Student: The target is the enamine deaminase RidA: MSTQMPEGRISSGGPWEDRYGYARAVVAGPHVLVSGCTATVGGEVQHVGDAYQQTLTAFSIALDAVEKAGTTRADVVRTRLYVVNAGDFDAVGKAHGEIFGDVRPVCTSVQVAGLVDERMLVEVEVEAYRPVERGSDED
The starting antibody Fv is: VH: QVQLVQSGAEVKKPGASVKVSCKAFGYTFILLYIHWVRQAPGQGLEWVGWINPFEGDTNYAQKFQGRVTMTRDTSISTAYMELSRLRSDDTAVYYCARSSIVFMDFNIWGQGTMVTVSS VL: DIQMTQSPSSVSASVGDRVTIACRASESVSNWLNWYQQRPGKAPQLLIYAANNLQSGVPSRFSGSGSGTDFTLTINSLQPEDFATYYCQQVYDPPFTFGGGTKLEIK

Backbone model:
């Protein structure tokens, strides 16, 4: 089953993209929209029991898609954090701050009843915005 | 701009050690692996190992076990590779490269550091 | 260790030609195969990751195919800047070994 993505879509090669019909990221004009990421690498949930490291890993996956879409971490304008255990908000927030403290995106953090796998403690979403005239090198 | 900037060229005698630095700019250093790859003059590319900058854990090619040490200083976003008991066949350009954890694609490379081992 | 064998070791071609470069792994690496371009005196640059995904900023004349043990890099309509050395690399299992390289020269 080869993946044939519409123009402006980024794949991460995951099995869920073909199965459920979504992309890792979409470039829509100046907007880069990244699907929810969990700390899942090669089909295996990483850092089981550790929401801090799961948040770092999930953002690493999301930011890889941001770069593949031609933007950078500095272009991120919004993040969302879906946290399973209320006791993990501080750990998740610390991980977010380490990545985006100098970028300062708007951020929503909420507790959810669960994620698709019981080992997943956090899911993250990222939106980036690229100005039409990025890196006007002549200016 | 995302980039890796390496320390300057080194000339060493056999039996000495060399420590090459690799400073990261424009991304969150602890999120992504740093690999070291070398290339002897006129030859191909040879993977030396990786370091996870967050935890400091490493994986070295067996050929270099016991002679290579990879470290980092997260406060200055810098990775290091030290190669000891140098011999003439360690003469090479040493590159650092960043990879994603998803694809292990070496998507950003340093400019390279020439290490020359001669009497 | 997984050995990576590239062929040919060198190829001579003209601007506008199509070139294919083969890479064979000694055991299956699934789709964990990257391609790099290296110009003389420069660091390698990523072209293709995960066998067939084009890196951002790489021209669409480059493409990758294959899985398991047999992989191909194709360059359509060669341009003057494409004359360089090309390496494949498996990233399935450490050590992350490279092929021996393919030097693409102007005819």
């Amino acid at each position: 089953m080869s993946t044939q993505m519409p123009e402006g879509r980024i794949s991460s090669g995951g099995p869920w993209e073909d199965r459920y019909g979504y992309a890792r990221a979409v470039v829509a004009g100046p907007h880069v929209l990244v699907s929810g990421c969990t700390a899942t690498v090669g089909g295996e949930v990483q850092h089981v029991g550790d929401a801090y490291q799961q948040t770092l890993t999930a953002f690493s996956i999301a930011l890889d898609a941001v770069e593949k879409a031609g933007t950078t971490r500095a272009d991120v304008v919004r993040t969302r954090l879906y946290v399973v255990n209320a006791g993990d908000f501080d750990a998740v927030g610390k991980a977010h701050g380490e990545i985006f403290g100098d970028v300062r995106p708007v951020c929503t953090s909420v507790q959810v009843a669960g994620l698709v796998d019981e080992r997943m403690l956090v899911e993250v979403e990222v939106e980036a915005y690229r100005p039409v005239e990025r890196g006007s090198d002549e200016d | 701009q995302v980039q890796l900037v390496q320390s300057g060229a080194e000339v060493k005698k056999p039996g000495a050690s060399v420590k090459v630095s690799c400073k990261a700019f424009g991304y969150t250093f602890i999120l992504l692996y740093i690999h070291w790859v070398r290339q002897a003059p006129g030859q191909g590319l040879e993977w030396v190992g990786w370091i996870n900058p967050f935890e400091g854990d490493t994986n070295y090619a067996q050929k270099f076990q016991g002679r290579v040490t990879m470290t980092r200083d997260t406060s200055i976003s810098t990775a290091y590779m030290e190669l000891s008991r140098l011999r003439s066949d360690d003469t090479a350009v040493y590159y650092c490269a960043r990879s994603s954890i998803v694809f292990m694609d070496f998507n950003i490379w340093g400019q390279g550091t020439m290490v020359t081992v001669s009497s | 260790d997984i050995q990576m064998t590239q062929s040919p070791s060198s190829v001579s071609a003209s601007v506008g030609d199509r070139v294919t470069i083969a890479c064979r792994a000694s055991e299956s690496v699934s789709n964990w195969l990257n391609w790099y371009q290296q110009r003389p005196g420069k660091a390698p640059q990523l072209l293709i990751y995960a066998a067939n995904n084009l890196q951002s900023g790489v021209p669409s004349r480059f493409s990758g195919s294959g899985s398991g043990t047999d992989f191909t890099l194709t360059i359509n309509s060669l341009q003057p800047e494409d004359f360089a050395t090309y390496y494949c690399q498996q990233v399935y299992d450490p050590p992350f070994t490279f092929g021996g390289g393919t030097k693409l020269e102007i005819k």

Tutor: Every structure and outcome here is a prediction, with no experiment behind it.

Student: Numbering each chain sequentially, how would a candidate carrying heavy-chain L31D + light-chain Q55D fare against the starting template?

Tutor: Likely far worse. Heavy-chain Leu31 nestles against the target's Leu56, Ser60 and Ile99, and its backbone hydrogen-bonds to Ser60, while light-chain Gln55 makes no lasting contact. With both aspartates, no reliable pose emerges. A charge on that greasy patch is the probable cause, though the pair doesn't isolate it.

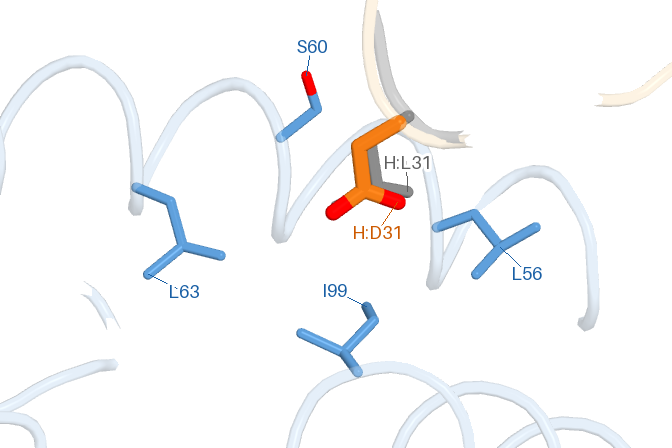
Heavy-chain L31D overlaid on the template's pose, with the old side chain gray, the new one orange, and target Leu56, Ser60, Leu63 and Ile99 blue. Each close-up shows one of several predicted models, with close polar atoms joined by dashes; some don't hold up in repeat predictions, and the text doesn't count them.

Student: Does the heavy-chain E55N candidate bind more tightly than the template?

Tutor: No, predicted binding is much weaker. Heavy-chain Glu55 only grazes the target's His47 and Gln53, yet with asparagine the antibody has no convincing placement. Such light contacts don't explain so large a loss.

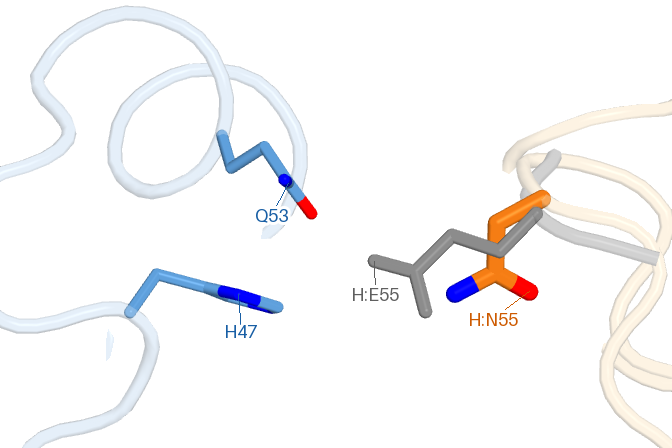
Heavy-chain E55N overlaid on the template's pose, near target His47 and Gln53.

Student: Say whether heavy-chain L32G + D105P raises binding.

Tutor: It doesn't; it lowers predicted binding sharply. Heavy-chain Leu32 just brushes target Ser60, while heavy-chain Asp105 forms a salt bridge with target Lys68. The candidate's pose is uncertain. Proline removes that charge, and either change could disturb its loop's shape.

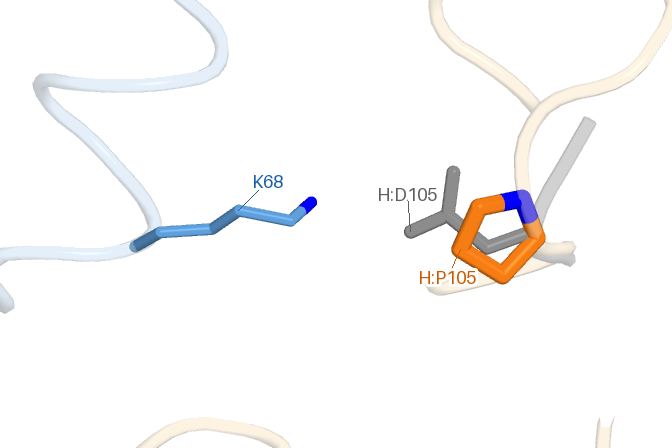
Heavy-chain D105P overlaid on the template's pose, near target Lys68.

Student: What does heavy-chain E55A do to the strength of the complex?

Tutor: It greatly weakens the modelled complex, leaving no dependable pose. Since neither alanine nor asparagine can stand in, glutamate's charge or reach may matter beside the target's His47 and Gln53.

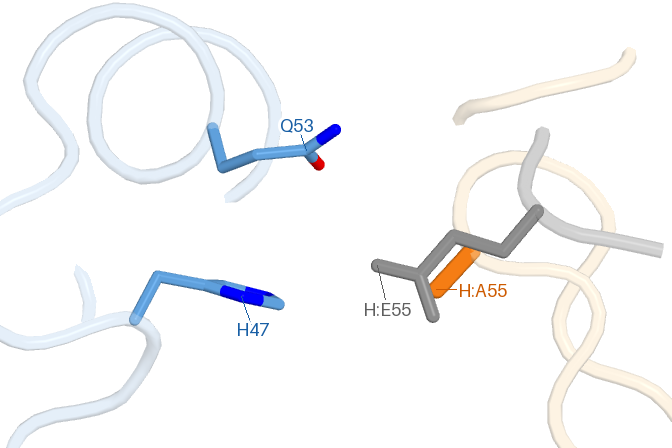
Heavy-chain E55A beside target His47 and Gln53.

Student: Does heavy-chain F54M make a better or a worse binder?

Tutor: A far better one, by prediction, and it becomes the template. Heavy-chain Phe54, in CDR-H2, lies against the target's Tyr52, Gln53 and Leu56. Methionine keeps the latter two, and heavy-chain Ile30 now meets target Leu56 as well. A slimmer, flexible side chain may let both loops settle against this helix.

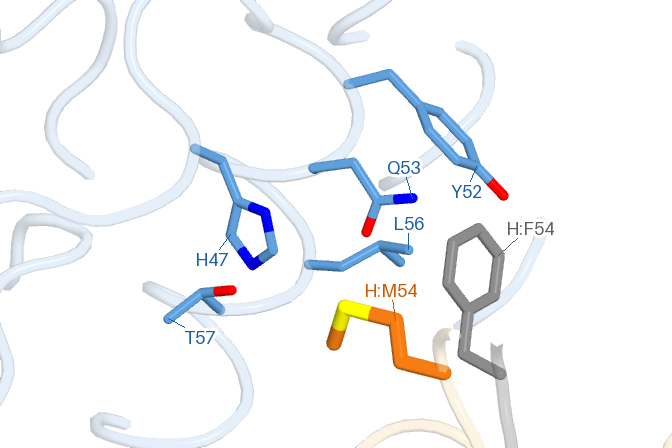
Heavy-chain F54M among target His47, Tyr52, Gln53, Leu56 and Thr57.

Student: Is heavy-chain I30Y harmful or helpful to the complex?

Tutor: Very harmful, the prediction says. Heavy-chain Ile30 rests on target Leu56, and with tyrosine no trustworthy arrangement appears. The ring may be too bulky for that space.

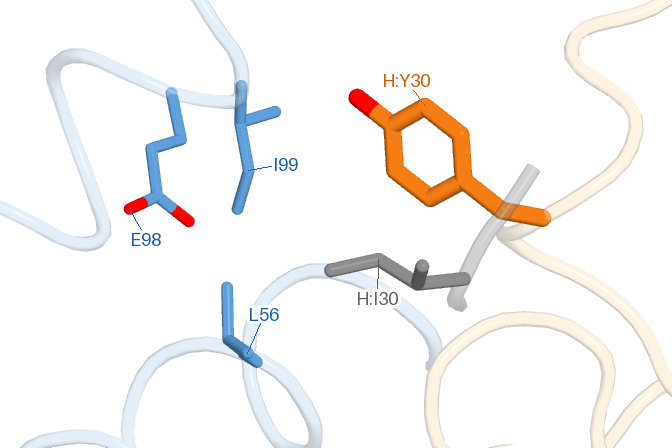
Heavy-chain I30Y near target Leu56, Glu98 and Ile99.

Student: Were the binder to carry heavy-chain M54I, how would it fare?

Tutor: Likely far worse than the template. Isoleucine keeps target Leu56 but loses Gln53. Heavy-chain Thr28 gains a hydrogen bond to target Arg73, and heavy-chain Val102 meets target Ser12, but these don't compensate. Being hydrophobic seems insufficient here; methionine's unbranched reach probably matters.

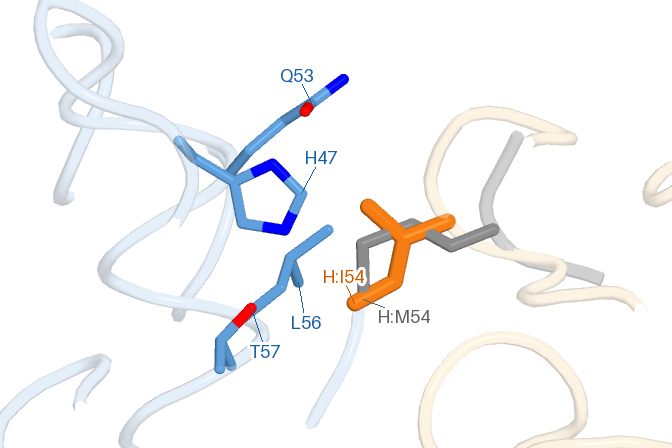
Heavy-chain M54I among target His47, Gln53, Leu56 and Thr57.

Student: Does heavy-chain I30V + M54Q bind more tightly than the template?

Tutor: No, computed binding is far weaker, with no clear pose. Both original residues press on target Leu56. Valine shortens one and glutamine makes the other polar, plausibly eroding a shared hydrophobic contact, but their effects can't be separated.

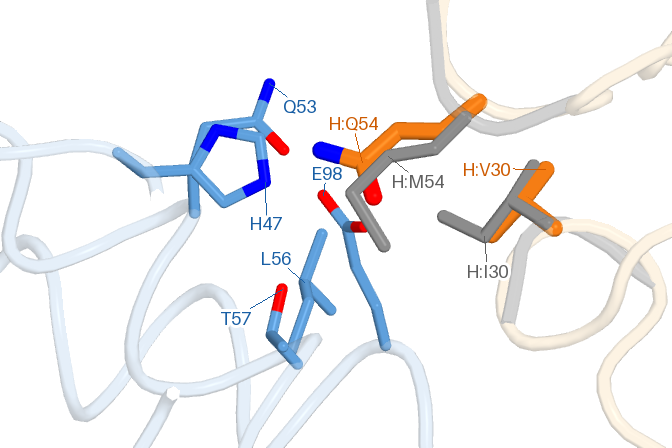
Heavy-chain I30V + M54Q overlaid on the template's pose, near target Gln53, Leu56 and Glu98.

Student: Say whether heavy-chain L31V raises binding.

Tutor: It doesn't; expected binding falls steeply. Leucine spans the target's Leu56, Ser60 and Ile99, whereas valine yields no reliable placement. Shorter and branched nearer the backbone, it probably can't bridge those helical residues.

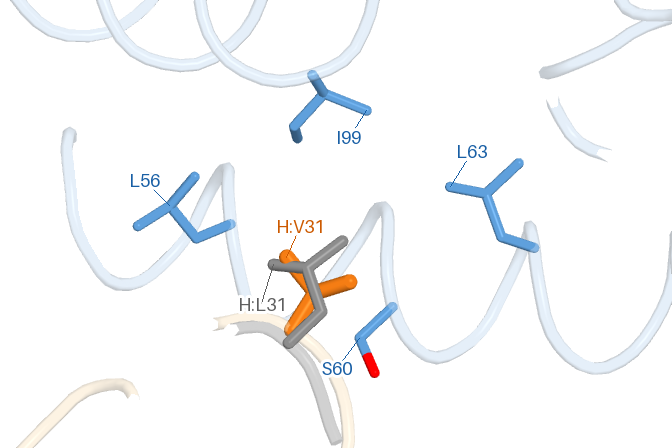
Heavy-chain L31V among target Leu56, Ser60, Leu63 and Ile99.

Student: What does heavy-chain L32Q + light-chain N53R do to the complex?

Tutor: It is predicted to weaken it severely. Heavy-chain Leu32 skims target Ser60, and light-chain Asn53 skims target Ser11. After both changes the pose is unresolved, and those faint contacts reveal neither why nor which change is responsible.

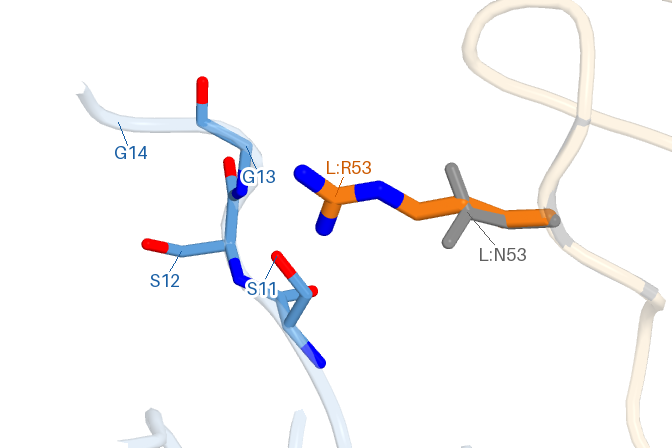
Light-chain N53R overlaid on the template's pose, near target Ser11, Ser12, Gly13 and Gly14.

Student: Does heavy-chain L32Y make a better or a worse binder?

Tutor: A better one in the prediction, so this is the new template. Where leucine hardly reaches target Ser60, tyrosine hydrogen-bonds to target Glu67. Its longer, hydroxyl-tipped side chain seems well suited to that carboxylate.

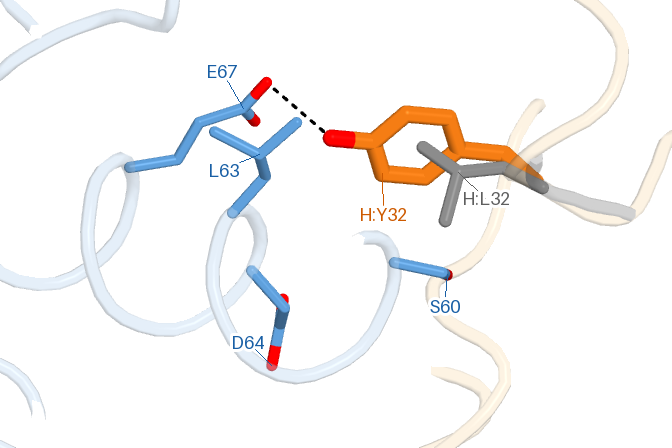
Heavy-chain L32Y beside target Ser60, Leu63, Asp64 and Glu67.

Student: Is light-chain N52Y harmful or helpful?

Tutor: Neither; it is computed to be roughly neutral, and the template stays. Asparagine brushes the target's Ser2 and Gln4, and tyrosine brushes only Ser2, so the ring apparently finds little to hold.

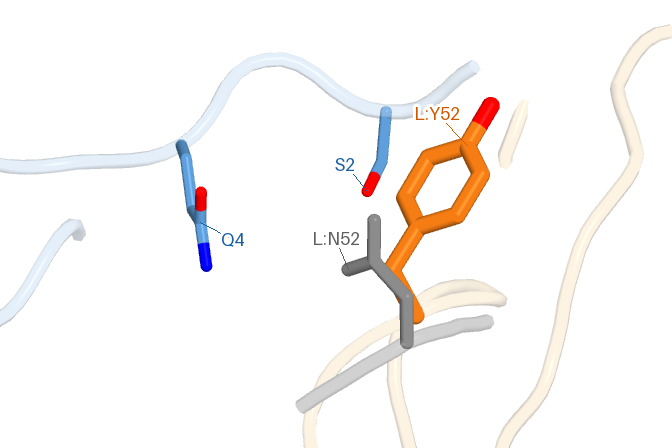
Light-chain N52Y near target Ser2 and Gln4.

Student: How would a candidate with light-chain N31Y fare?

Tutor: Likely on par with the template, so it isn't kept. Asparagine has no persistent contact, while tyrosine leans on target Met1. A chain end is often mobile, which may make that contact worth little.

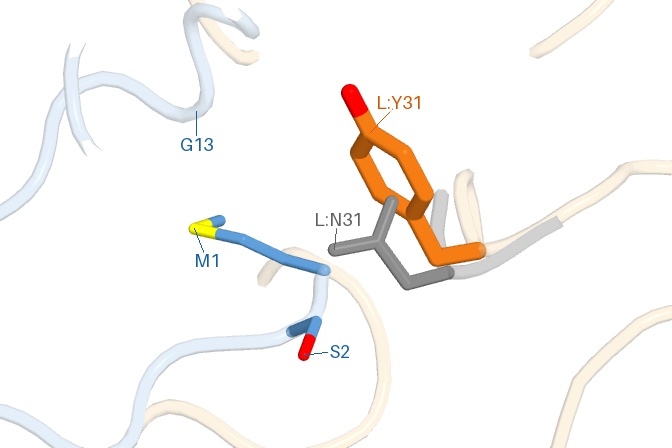
Light-chain N31Y near target Met1, Ser2 and Gly13.

Student: Does heavy-chain T28I + light-chain A50H bind more tightly than the template?

Tutor: Yes, it is predicted to, and both changes enter the template. Heavy-chain Thr28 hydrogen-bonds to target Arg73; isoleucine instead fits against the target's Arg73 and Ile99. Light-chain Ala50 has no stable contact, while histidine lightly touches the target's Met1 and Gly13. The added nonpolar packing may explain the gain, but neither change is assessed alone.

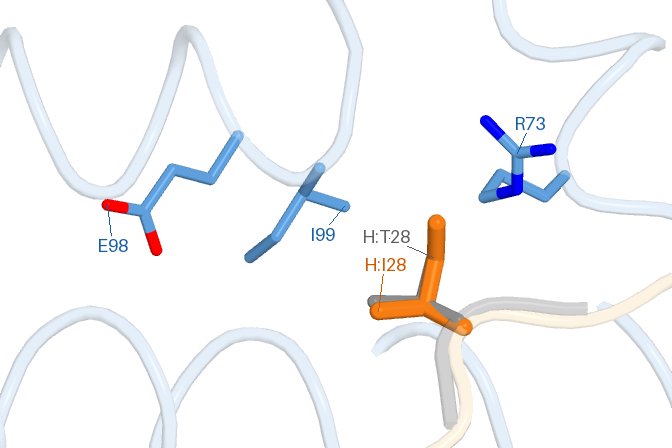
Heavy-chain T28I beside target Arg73, Glu98 and Ile99.

Student: Say whether heavy-chain L31E raises binding.

Tutor: It doesn't; modelled binding drops greatly. The antibody adopts a different pose, trading leucine's hold on the target's Leu56, Ser60 and Ile99 for glutamate's hydrogen bonds to target His47 and Thr57. The largely hydrophobic patch presumably can't accommodate a carboxylate.

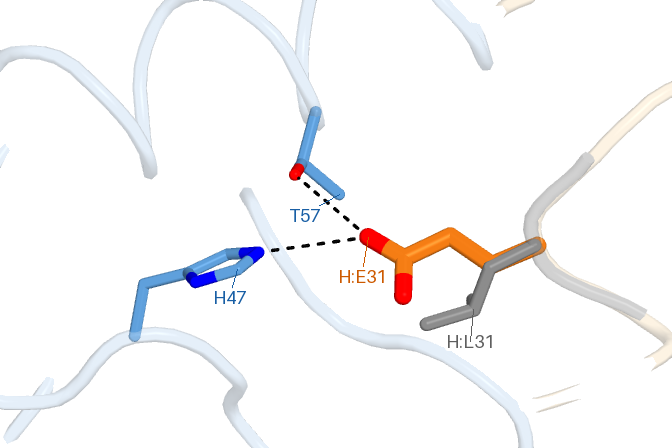
Heavy-chain L31E near target His47 and Thr57, with the template overlaid on the candidate's pose.

Student: What does heavy-chain D105A do to the strength of the complex?

Tutor: It weakens the predicted complex drastically. Aspartate pairs with target Lys68 despite sitting near the like-charged target Asp64, while alanine makes no lasting contact. The salt bridge seems to outweigh any repulsion, which also fits the earlier candidate with proline here.

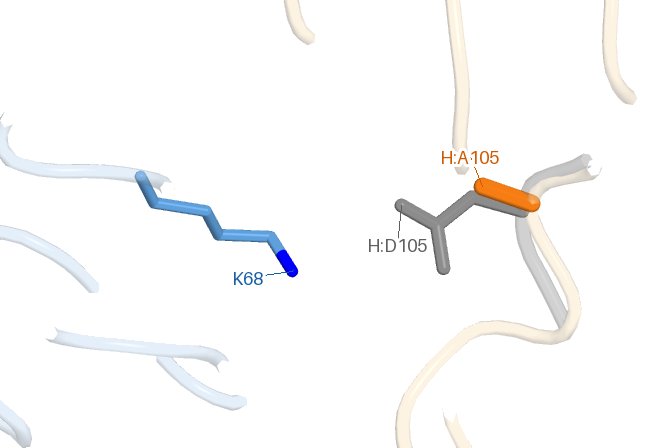
Heavy-chain D105A beside target Lys68.

Student: Which candidate ranks best overall?

Tutor: The one with heavy-chain T28I + L32Y + F54M and light-chain A50H. It is predicted to bind far better than the start, with a confidently modelled interface. Its sequence is: VH: QVQLVQSGAEVKKPGASVKVSCKAFGYIFILYYIHWVRQAPGQGLEWVGWINPMEGDTNYAQKFQGRVTMTRDTSISTAYMELSRLRSDDTAVYYCARSSIVFMDFNIWGQGTMVTVSS VL: DIQMTQSPSSVSASVGDRVTIACRASESVSNWLNWYQQRPGKAPQLLIYHANNLQSGVPSRFSGSGSGTDFTLTINSLQPEDFATYYCQQVYDPPFTFGGGTKLEIK

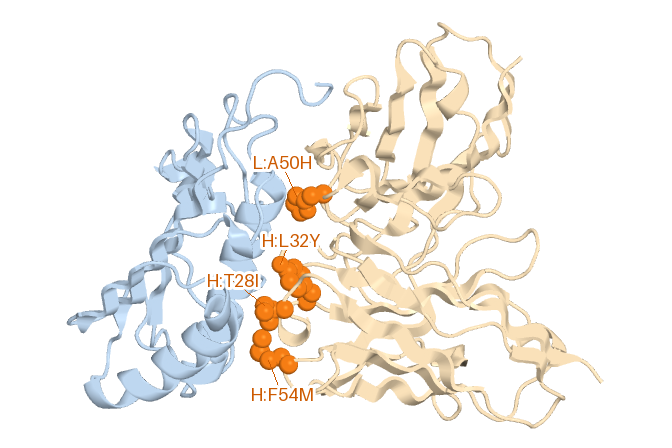
The whole final complex, with the target pale blue, the binder pale orange, and side chains that differ from the start as orange spheres.

Student: So what does this target want from a binder?

Tutor: The predictions favor a mostly heavy-chain interface with well-fitted hydrophobic side chains over the target's Leu56 and Ile99. That means heavy-chain Ile30, Leu31 and a flexible Met54, probably joined by Ile28, whose gain comes paired with light-chain His50. In CDR-H3, Ile101 and Val102 cover target Ile61, and Phe103 lies along target Ser11 to Gly13, though none of these is varied.

Polar partners complete the site. Heavy-chain Tyr32 and Arg98 engage target Glu67, heavy-chain Asp105 pairs with target Lys68, and heavy-chain Glu55 ends up against the target's His47 and Gln53.

On the heavy chain, the predictions argue against shortening Leu31 or making it acidic, putting a large ring at 30, using isoleucine or phenylalanine at 54, and removing the acids at 55 or 105. Light-chain tyrosines near the target's N-terminus bring no expected gain.